Variants of an antibody Fv against a DUF3558 domain-containing protein

Target, a DUF3558 domain-containing protein: MFPGGCTNVSDTETSSISGQSARQGLIEPCELITREDAERILGEPVLKGERSEQEAVGLKLCMYNPVDTNSWGFLQVALTQSAFMPENGLPPSDIFFSIRDAMSETRQDLEGLGDSAFIATGGLYLLKDEYYISIGAGNIDRPDVQERLKRAGKQALERLELLL

Starting Fv: VH: QVQLVQSGAEVKKPGASVKVSCKASGYTFTVYYINWVRQAPGQGLEWMGLIYVYNFDTNYAQKLQGRVTMTTDTSTSTAYMELRSLRSDDTAVYYCARTNQLGTDIYWGQGTLVTVSS VL: DIQMTQSPSSLSASVGDRVTITCKASQNIGIFLGWYQQKPGKAPKRLIYYAKTLESGVPSRFSGSGSGTEFTLTISNLQPEDFATYYCQQDLAFSWTFGQGTKLEIK

This is the structural model for those sequences.
Amino acid sequence: MFPGGCTNVSDTETSSISGQSARQGLIEPCELITREDAERILGEPVLKGERSEQEAVGLKLCMYNPVDTNSWGFLQVALTQSAFMPENGLPPSDIFFSIRDAMSETRQDLEGLGDSAFIATGGLYLLKDEYYISIGAGNIDRPDVQERLKRAGKQALERLELLL
Amino acid sequence: QVQLVQSGAEVKKPGASVKVSCKASGYTFTVYYINWVRQAPGQGLEWMGLIYVYNFDTNYAQKLQGRVTMTTDTSTSTAYMELRSLRSDDTAVYYCARTNQLGTDIYWGQGTLVTVSS
Amino acid sequence: DIQMTQSPSSLSASVGDRVTITCKASQNIGIFLGWYQQKPGKAPKRLIYYAKTLESGVPSRFSGSGSGTEFTLTISNLQPEDFATYYCQQDLAFSWTFGQGTKLEIK
């Protein structure tokens, strides 16, 4: 039996599962840092989060751009999770540690944030269990960017733990 | 639909600098990177560095540290690569390449020949 | 400082052959590897990303395999238009490293 017309949309025929039994549902990075969270972290209004994803590497992305087009502020949240990974795909932790190893000369390790965390080119990188989170907020040579990254990382981790 | 158009060929003397431009069209709101890659005549591809267009964050190849600067001008959607203290072994075709955050899209400029000779 | 070692440097084959090009990374790069084809006077063209995902429009006679540190590009049923130089490229952490290239010559 062939699908009728071209849906173009992700016609997620996600079977409706009872919320009580779906403990390992997919987490969206826009849920780890909401629009309201991003506005608080950046100190300015932002547009609705723009979502994108890449199934091959289990990656979902949420991008918050400022309403003020003259503003530098933005916040990008990426999440790699086992539940979104293809069968036989890489563990999120393997990806995290490979990136960490590649940045061994330049990364700044952080203590007390998830299982492992660091700041390097691209932003903040955070591992908690098999959830790999990365956050971008601008040039890491700026102290205000590093502050934003740490706040966003803490918020994302807290939200992740509530959703688990 | 995304196009990258690079500046024309250049002839330079040793010790000079060159600044190659890469103008993007068809831009969307997605975050993207501009990579610069060069290829000397008869040689392989050599990555020079990248710039994160949105925030100007850069990462340069180790061997080019101190000689290369990558910038953008958002008002014109143009990226620039400047290479200083040119030597004859900097003679190459210089490419810009745009990638999205996910690495799923890639677009190349047509290349810019830079010849360094006395 | 990820090094990519590609072999062979060149090879010759006939139309209809199967050829294999290998690439080795100096550290675990997961699946963050691309394969490129370049013809003389042209910009490189990516054929494969994420080690084995074909770009749109790339014929299925091209296939990629591997993860971690060892990767292979296979071209089955070699065609005359496949004469080119091929490069592997790591893309793990905001830097690229290309292999030195493999020149494929059609007999």
């Amino acid at each position: 039996m062939f699908p009728g017309g071209c849906t173009n949309v992700s016609d997620t025929e996600t079977s409706s599962i009872s919320g009580q039994s779906a403990r390992q549902g997919l987490i969206e990075p826009c849920e780890l840092i909401t629009r309201e969270d991003a506005e608080r972290i950046l100190g300015e209004p932002v547009l609705k989060g723009e979502r994108s994803e890449q199934e091959a590497v289990g990656l979902k992305l949420c991008m918050y751009n400022p309403v003020d087009t003259n503003s530098w502020g933005f916040l990008q949240v990426a999440l790699t999770q086992s539940a979104f990974m293809p069968e036989n795909g890489l563990p999120p932790s393997d990806i995290f540690f490979s990136i960490r190893d590649a940045m061994s000369e330049t990364r700044q390790d952080l203590e007390g944030l998830g299982d492992s965390a660091f700041i390097a080119t691209g932003g903040l990188y955070l591992l908690k269990d098999e959830y790999y989170i990365s956050i971008g907020a601008g040039n890491i040579d700026r102290p205000d960017v590093q502050e934003r990254l740490k706040r966003a990382g803490k918020q994302a981790l807290e939200r992740l733990e509530l959703l688990l | 639909q995304v196009q990258l158009v690079q500046s024309g060929a250049e002839v330079k003397k040793p010790g000079a600098s060159v600044k190659v431009s890469c103008k993007a069209s068809g831009y969307t709101f997605t975050v993207y990177y501009i990579n610069w890659v060069r290829q000397a005549p008869g040689q392989g591809l050599e990555w020079m560095g990248l710039i994160y267009v949105y925030n100007f964050d850069t990462n340069y190849a180790q061997k080019l540290q101190g000689r290369v600067t990558m910038t953008t001008d958002t008002s014109t959607s143009t990226a620039y690569m400047e290479l200083r203290s040119l030597r004859s072994d900097d003679t190459a075709v210089y490419y810009c390449a745009r990638t999205n955050q996910l690495g799923t899209d890639i677009y190349w400029g047509q290349g810019t020949l830079v010849t360094v000779s006395s | 400082d990820i090094q990519m070692t590609q072999s062979p440097s060149s090879l010759s084959a006939s139309v209809g052959d199967r050829v294999t090009i290998t690439c080795k990374a100096s550290q675990n790069i997961g699946i963050f590897l691309g394969w490129y084809q370049q013809k003389p006077g042209k910009a490189p063209k990516r054929l494969i990303y994420y080690a084995k995902t074909l770009e749109s429009g790339v014929p299925s006679r091209f296939s990629g395999s591997g993860s971690g540190t060892e990767f292979t590009l296979t071209i089955s049923n070699l065609q005359p238009e496949d004469f080119a130089t091929y490069y592997c490229q790591q893309d793990l952490a905001f830097s690229w490293t290309f292999g030195q290239g493999t020149k494929l010559e059609i007999k």

The site spanned a target helix, several strands and neighbouring loops. VL residues 27, 28, 32, 92 and 93 lined the helix from target Asp94 to Met103, and VL Phe94 lay against target Thr121 and Gly122. In VH, CDR-H2 covered target Trp72, Phe74 and Gly138, while CDR-H3 met target Gln54, Leu59 and Leu61.

All structures and binding outcomes here were computed, and none was measured. Binder residues are labelled VH or VL and numbered sequentially along each chain. Each mutant was built on and compared with the working design, the best so far, which was initially the starting Fv.

1. VL Leu92Val shortened a CDR-L3 side chain that rested on Ser98 and Ile99 of the target helix. Once the edit was made, the predicted interaction was severely undermined. No reliable pose emerged, but valine, shorter and branched closer to the backbone, probably could not reach the helix as leucine had. The edit was dropped.

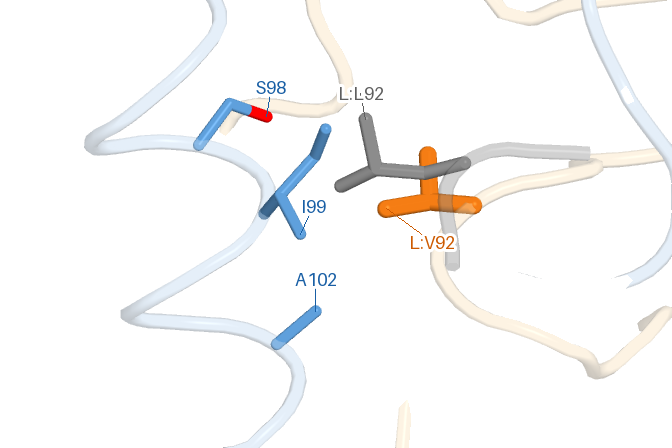
VL Leu92Val beside target Ser98, Ile99 and Ala102, with the old side chain gray, the new one orange and target residues blue. Here and below, any dashes link polar atoms that lie close in one sampled model; only those that persist from model to model count as bonds in the text.

2. This mutant combined VH Asn55Asp, VL Tyr50Ser and VL Phe94Thr. VH Asn55 had touched target Phe74 and Gly138, hydrogen-bonding to the latter's backbone. VL Tyr50 had covered target Gln54, Ala56 and Val57, and VL Phe94 target Thr121 and Gly122. After these edits, the Fv was predicted to bind far more loosely, and it could not be placed with confidence. Losing two aromatic rings or the amide's hydrogen-bond donor could each have contributed. None of the edits was kept.

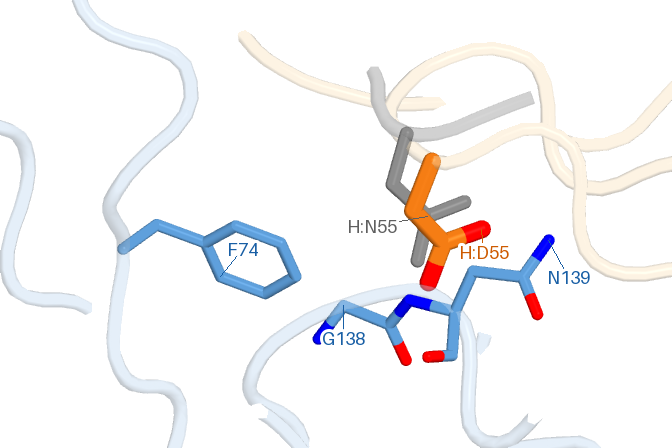
VH Asn55Asp with target Phe74, Gly138 and Asn139.

3. VH Tyr54Leu and VH Asp57Gln, both in CDR-H2, came with VL Phe94Thr. VH Tyr54 had hydrogen-bonded to target Asn65 and leaned on target Phe74. VH Asp57 had grazed target Thr121, Gly122, Gly138 and Asn139, sharing the first two with VL Phe94. With these edits introduced, the computed verdict was a large impairment. No dependable pose resulted, and the mutant was set aside. VL Phe94Thr was shared with mutant 2, though neither mutant isolated it.

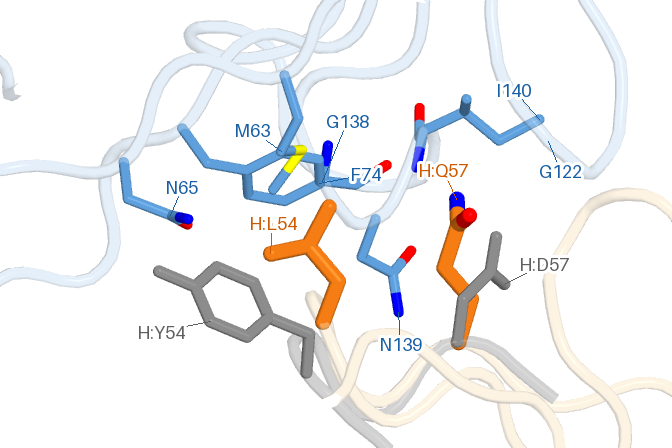
VH Tyr54Leu and Asp57Gln laid onto the earlier design's pose, near target Asn65, Phe74, Gly122 and Asn139.

4. VH Thr104Val exchanged a hydroxyl for a methyl in CDR-H3, where threonine had sat against target Gln54. The predicted outcome was a loss of binding. The pose shifted and valine only brushed that glutamine. Since the two side chains are similar in shape, the hydroxyl may have suited this polar neighbour or steadied the loop. Threonine stayed.

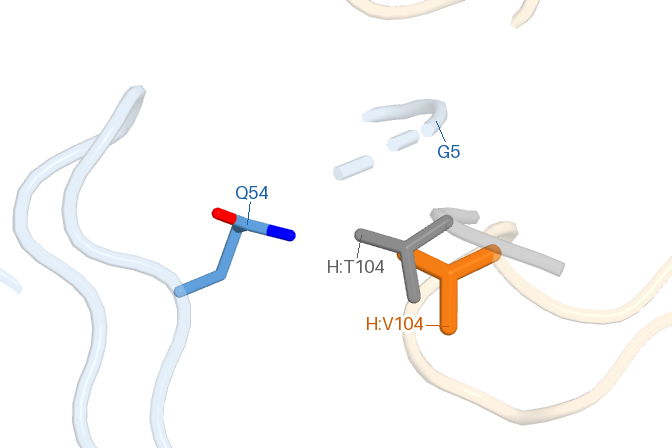
VH Thr104Val with target Gly5 and Gln54.

5. VH Leu102Met, VL Ile31Phe and VL Tyr49Gly were made together. VH Leu102 had contacted target Gln54 and Leu59, and VL Ile31 target Val57 and Leu90. VL Tyr49, in the framework, had no lasting target contact. For the modelled complex, this was a strongly affinity-reducing change, and it was discarded. Without a trustworthy pose the cause remained open. The added ring may have crowded the interface, or glycine may have loosened the support beneath the loops.

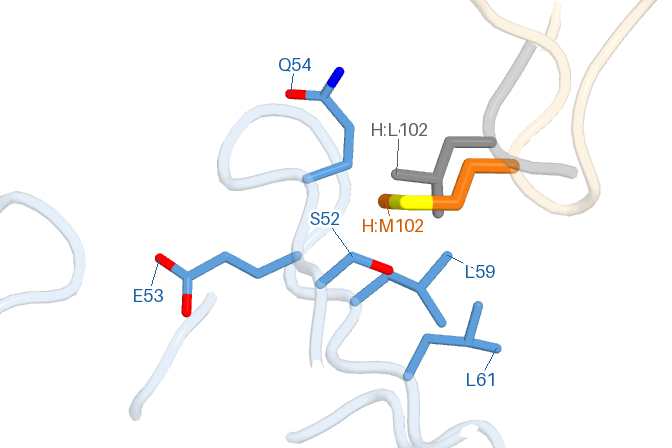
VH Leu102Met with target Ser52, Glu53, Gln54, Leu59 and Leu61.

6. VL Phe94Tyr added a hydroxyl to the CDR-L3 ring lying on target Thr121 and Gly122. Predicted affinity decreased relative to the working design. The new contacts were uncertain, but the site may have offered the hydroxyl neither room nor a hydrogen-bond partner. Phenylalanine was retained.

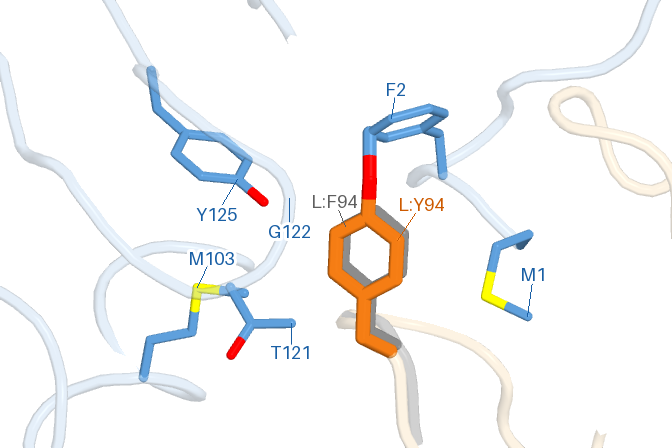
VL Phe94Tyr with target Met1, Met103, Thr121, Gly122 and Tyr125.

7. VH Tyr54Asn put a small amide in place of the ring that had met target Phe74 and hydrogen-bonded to target Asn65. Once it was made, the predicted interaction was strengthened. The pose shifted, leaving VH Asn54 just skimming target Trp72, while VL Phe94 gained contact with target Met1. The local contacts did not explain the gain, though removing bulk may have let the whole Fv settle more favorably. This became the working design.

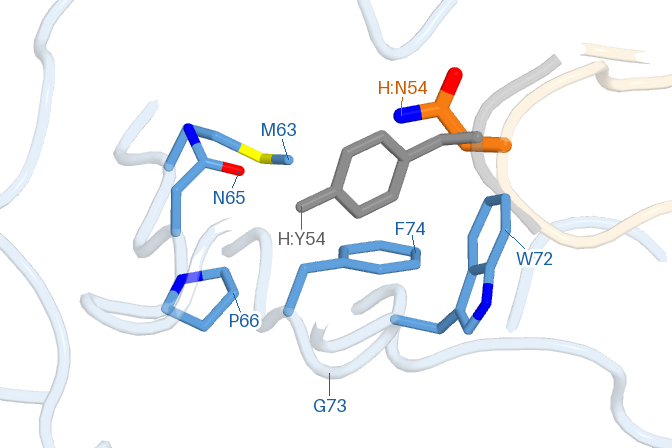
VH Tyr54Asn with target Met63, Asn65, Trp72 and Phe74.

8. VH Asn100Tyr enlarged a CDR-H3 residue that had made no consistent contact with the target. After the edit, the Fv was expected to bind much more loosely. No clear pose was found. The ring may have crowded the target's N-terminal segment or distorted CDR-H3, and it was not carried forward.

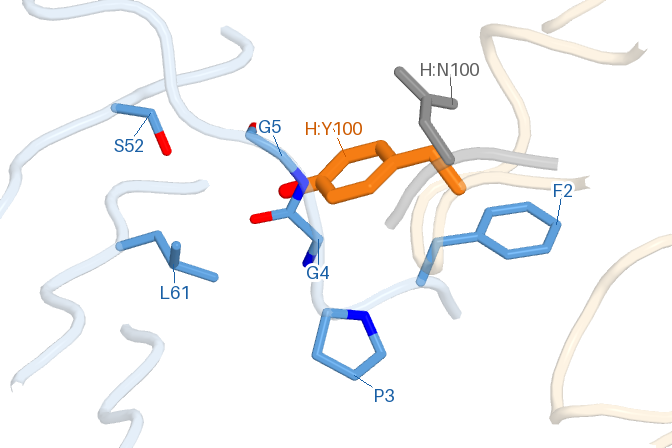
VH Asn100Tyr laid onto the earlier design's pose, near target Phe2, Pro3, Gly4 and Gly5.

9. VL Ala93Met lengthened a CDR-L3 side chain whose methyl had touched target Met103. With methionine introduced, the modelled verdict was severe impairment. The Fv had no reliable placement, plausibly because alanine already filled the space against the helix. The working design was unchanged.

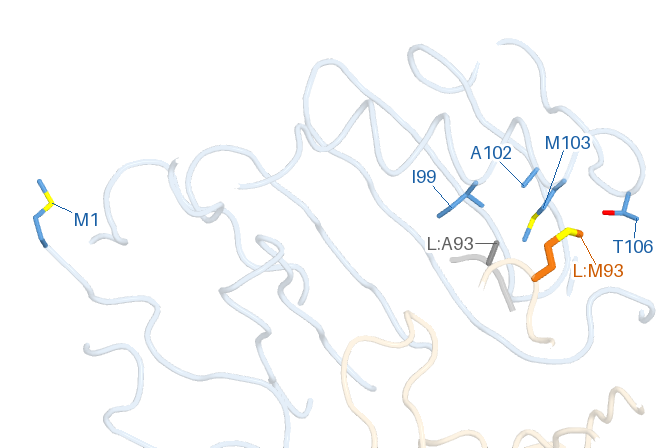
VL Ala93Met with target Met1, Ile99, Ala102 and Met103.

10. VH Asn55Ser trimmed the residue that had lain against target Phe74 and Gly138 and bonded to the Gly138 backbone. The computed outcome was a gain in binding. Serine kept both packing contacts, and a backbone-to-backbone hydrogen bond with target Asn139 replaced the old bond. VH Asn54 also came to rest on target Phe74. The smaller side chain probably let CDR-H2 sit closer, and the edit joined the working design.

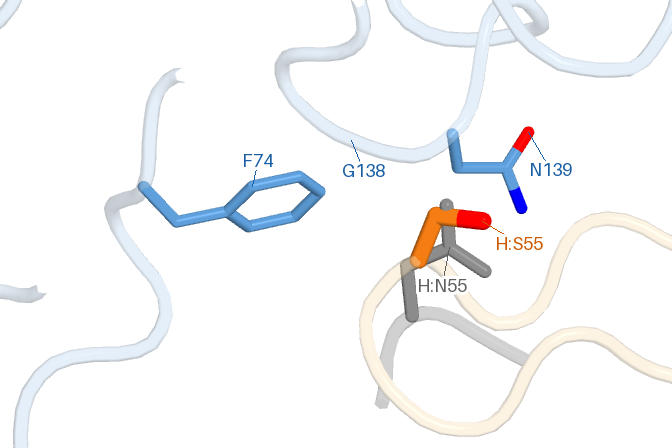
VH Asn55Ser with target Phe74, Gly138 and Asn139.

11. This mutant carried VH Ser55Thr, VH Asp57Asn and VL Phe94Ile. VH Ser55 had made the contacts just described, and VH Asp57 by now hydrogen-bonded to the backbone of target Gly122 and Ile140. VL Phe94 had touched target Met1, Phe2, Thr121 and Gly122. For the complex, the combination was predicted to reduce affinity sharply, and it left the pose unresolved. Added branching, lost charge and the missing ring were all plausible causes. The edits were dropped.

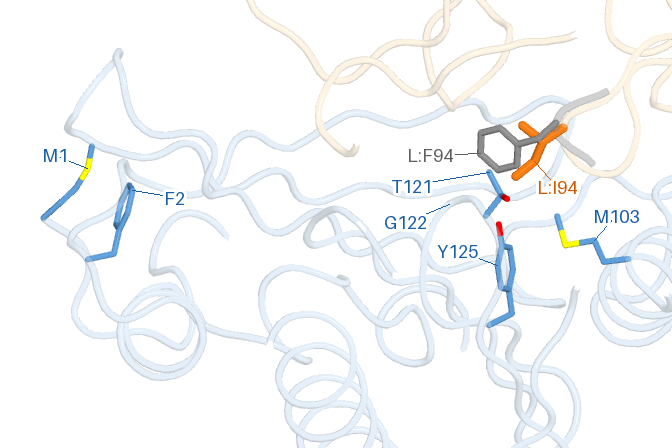
VL Phe94Ile with target Met1, Phe2, Thr121 and Gly122.

12. VH Val31Thr added polarity in CDR-H1, where valine had only grazed target Met63. Predicted affinity stayed about level with the working design. Threonine made the same faint contact, although the pose shifted and VL Phe94 lost target Phe2. The position seemed too peripheral for this swap to matter, and the edit was not adopted.

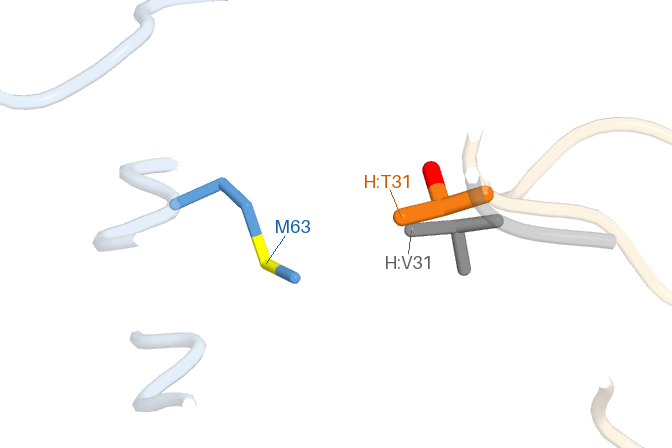
VH Val31Thr with target Met63.

13. VH Asp57Glu, Asn100Asp and Leu102Tyr were combined. VH Asp57 had bonded to the backbone of target Gly122 and Ile140, VH Asn100 had brushed target Phe2 and Cys6, and VH Leu102 had rested on target Gly4, Gly5 and Gln54. Once the edits were made, the modelled interaction was strengthened. VH Glu57 kept the bond to target Gly122 and lay along target Thr121 and Asn139, while VH Asp100 met target Gly4 and Gly5. VH Tyr102 spread across target Pro3 to Gly5, Ser52 to Gln54, and Leu59. It hydrogen-bonded to target Ser52 and the Glu53 backbone, and its own backbone paired with that of target Pro3 and Gly4. Glutamate's longer reach and a closer hold on the target's N-terminus may both have helped, but no single edit could be credited. All three entered the working design.

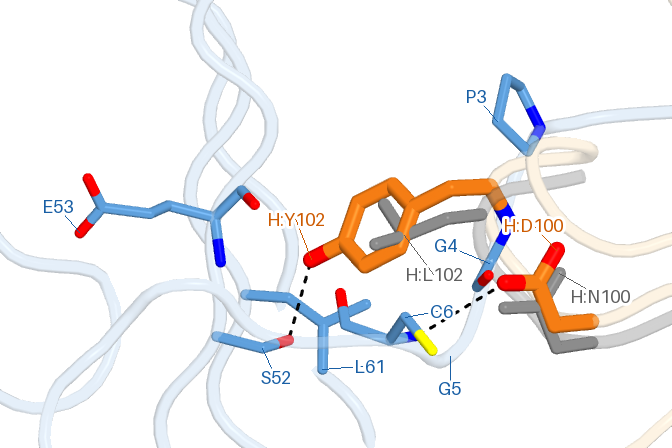
VH Leu102Tyr and Asn100Asp with target Pro3, Gly4, Gly5, Ser52 and Glu53.

14. VH Val31Thr was paired with VH Tyr102Leu. The valine had lightly touched target Met63, and the tyrosine had bridged the target's N-terminus and Ser52 strand through packing and hydrogen bonds. The predicted outcome was a gain in binding. VH Thr31 made no persistent contact, while VH Leu102 nestled against target Ser52, Glu53, Gln54, Leu59 and Leu61. VH Gln101 gained target Leu61, and VL Phe94 lost target Phe2. Since VH Val31Thr had been neutral in mutant 12, leucine's fit against the target's leucines was the likelier cause, although the background had changed. Both edits were kept.

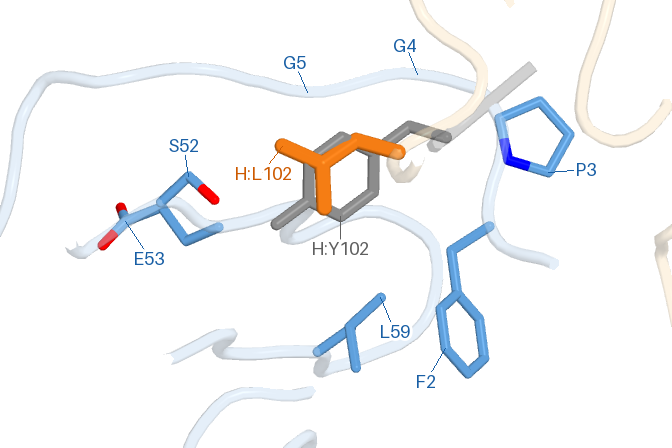
VH Tyr102Leu with target Pro3, Gly4, Ser52, Glu53 and Leu59.

15. VL Phe94Asn replaced the ring touching target Met1, Thr121 and Gly122 with a small polar group. After the edit, the Fv was predicted to bind more loosely. Asparagine only skimmed target Thr121, Gly122 and Tyr125, and VH Leu102 lost target Leu61. The amide probably could not supply the ring's broad nonpolar surface, and the edit was dropped.

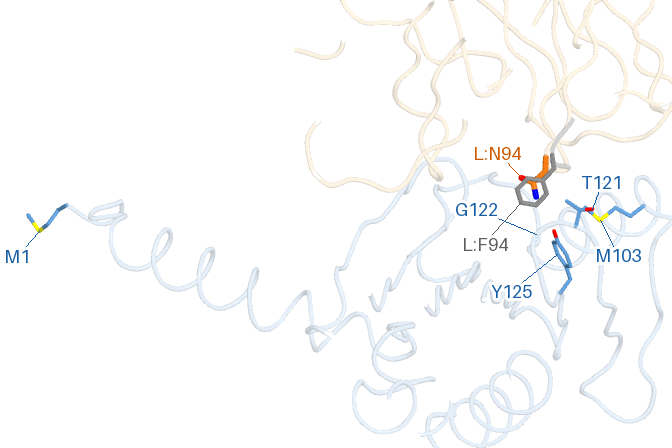
VL Phe94Asn with target Met1, Met103, Thr121, Gly122 and Tyr125.

The best design overall was mutant 14: VH: QVQLVQSGAEVKKPGASVKVSCKASGYTFTTYYINWVRQAPGQGLEWMGLIYVNSFETNYAQKLQGRVTMTTDTSTSTAYMELRSLRSDDTAVYYCARTDQLGTDIYWGQGTLVTVSS VL: DIQMTQSPSSLSASVGDRVTITCKASQNIGIFLGWYQQKPGKAPKRLIYYAKTLESGVPSRFSGSGSGTEFTLTISNLQPEDFATYYCQQDLAFSWTFGQGTKLEIK

It carried VH Val31Thr, Tyr54Asn, Asn55Ser, Asp57Glu and Asn100Asp, with VL unchanged. Its interface was modelled with confidence, and it was predicted to bind far better than the starting Fv. It differed from mutant 12 only by VH Glu57 and Asp100, which supported that pair without separating their effects.

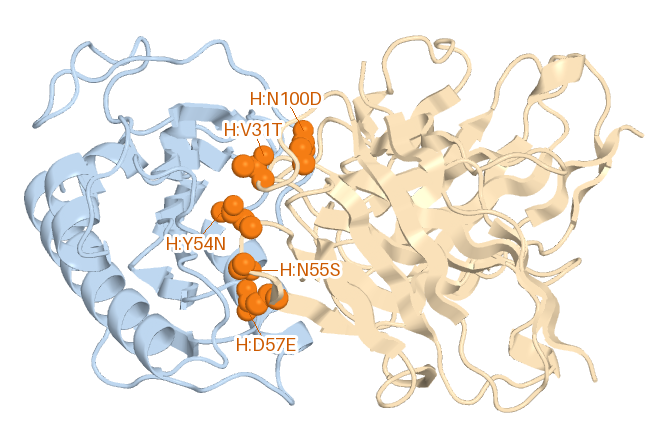
The final complex, with the target pale blue, the binder pale orange and side chains that differ from the start as orange spheres.

Against this target, the predictions favored small polar residues at VH 54 and 55 beside target Phe74, flanked by the aromatic VH Tyr52 and Phe56. They favored VH Glu57, reaching the target Gly122 backbone, together with VH Asp100. On the target strands, they leaned toward leucine at VH 102 despite tyrosine's extra hydrogen bonds, and preferred threonine to valine at VH 104. Hydrogen bonds from VH Tyr52 and Gln101 to target Gln76, and from the VH Gly103 backbone to target Pro3 and Gly4, completed that side.

In VL, the predictions favored Leu92 and a small Ala93 against the target helix, and phenylalanine at 94 over every replacement tried. VL Gln27 and Asn28 supplied hydrogen bonds to the helix, and VL Ile31, Phe32 and Tyr50 surrounded target Val57, though none of these was tested alone. The changes to avoid, by these predictions, were added bulk at VH 100 or VL 93, a shorter side chain at VL 92, and a polar group at VL 94.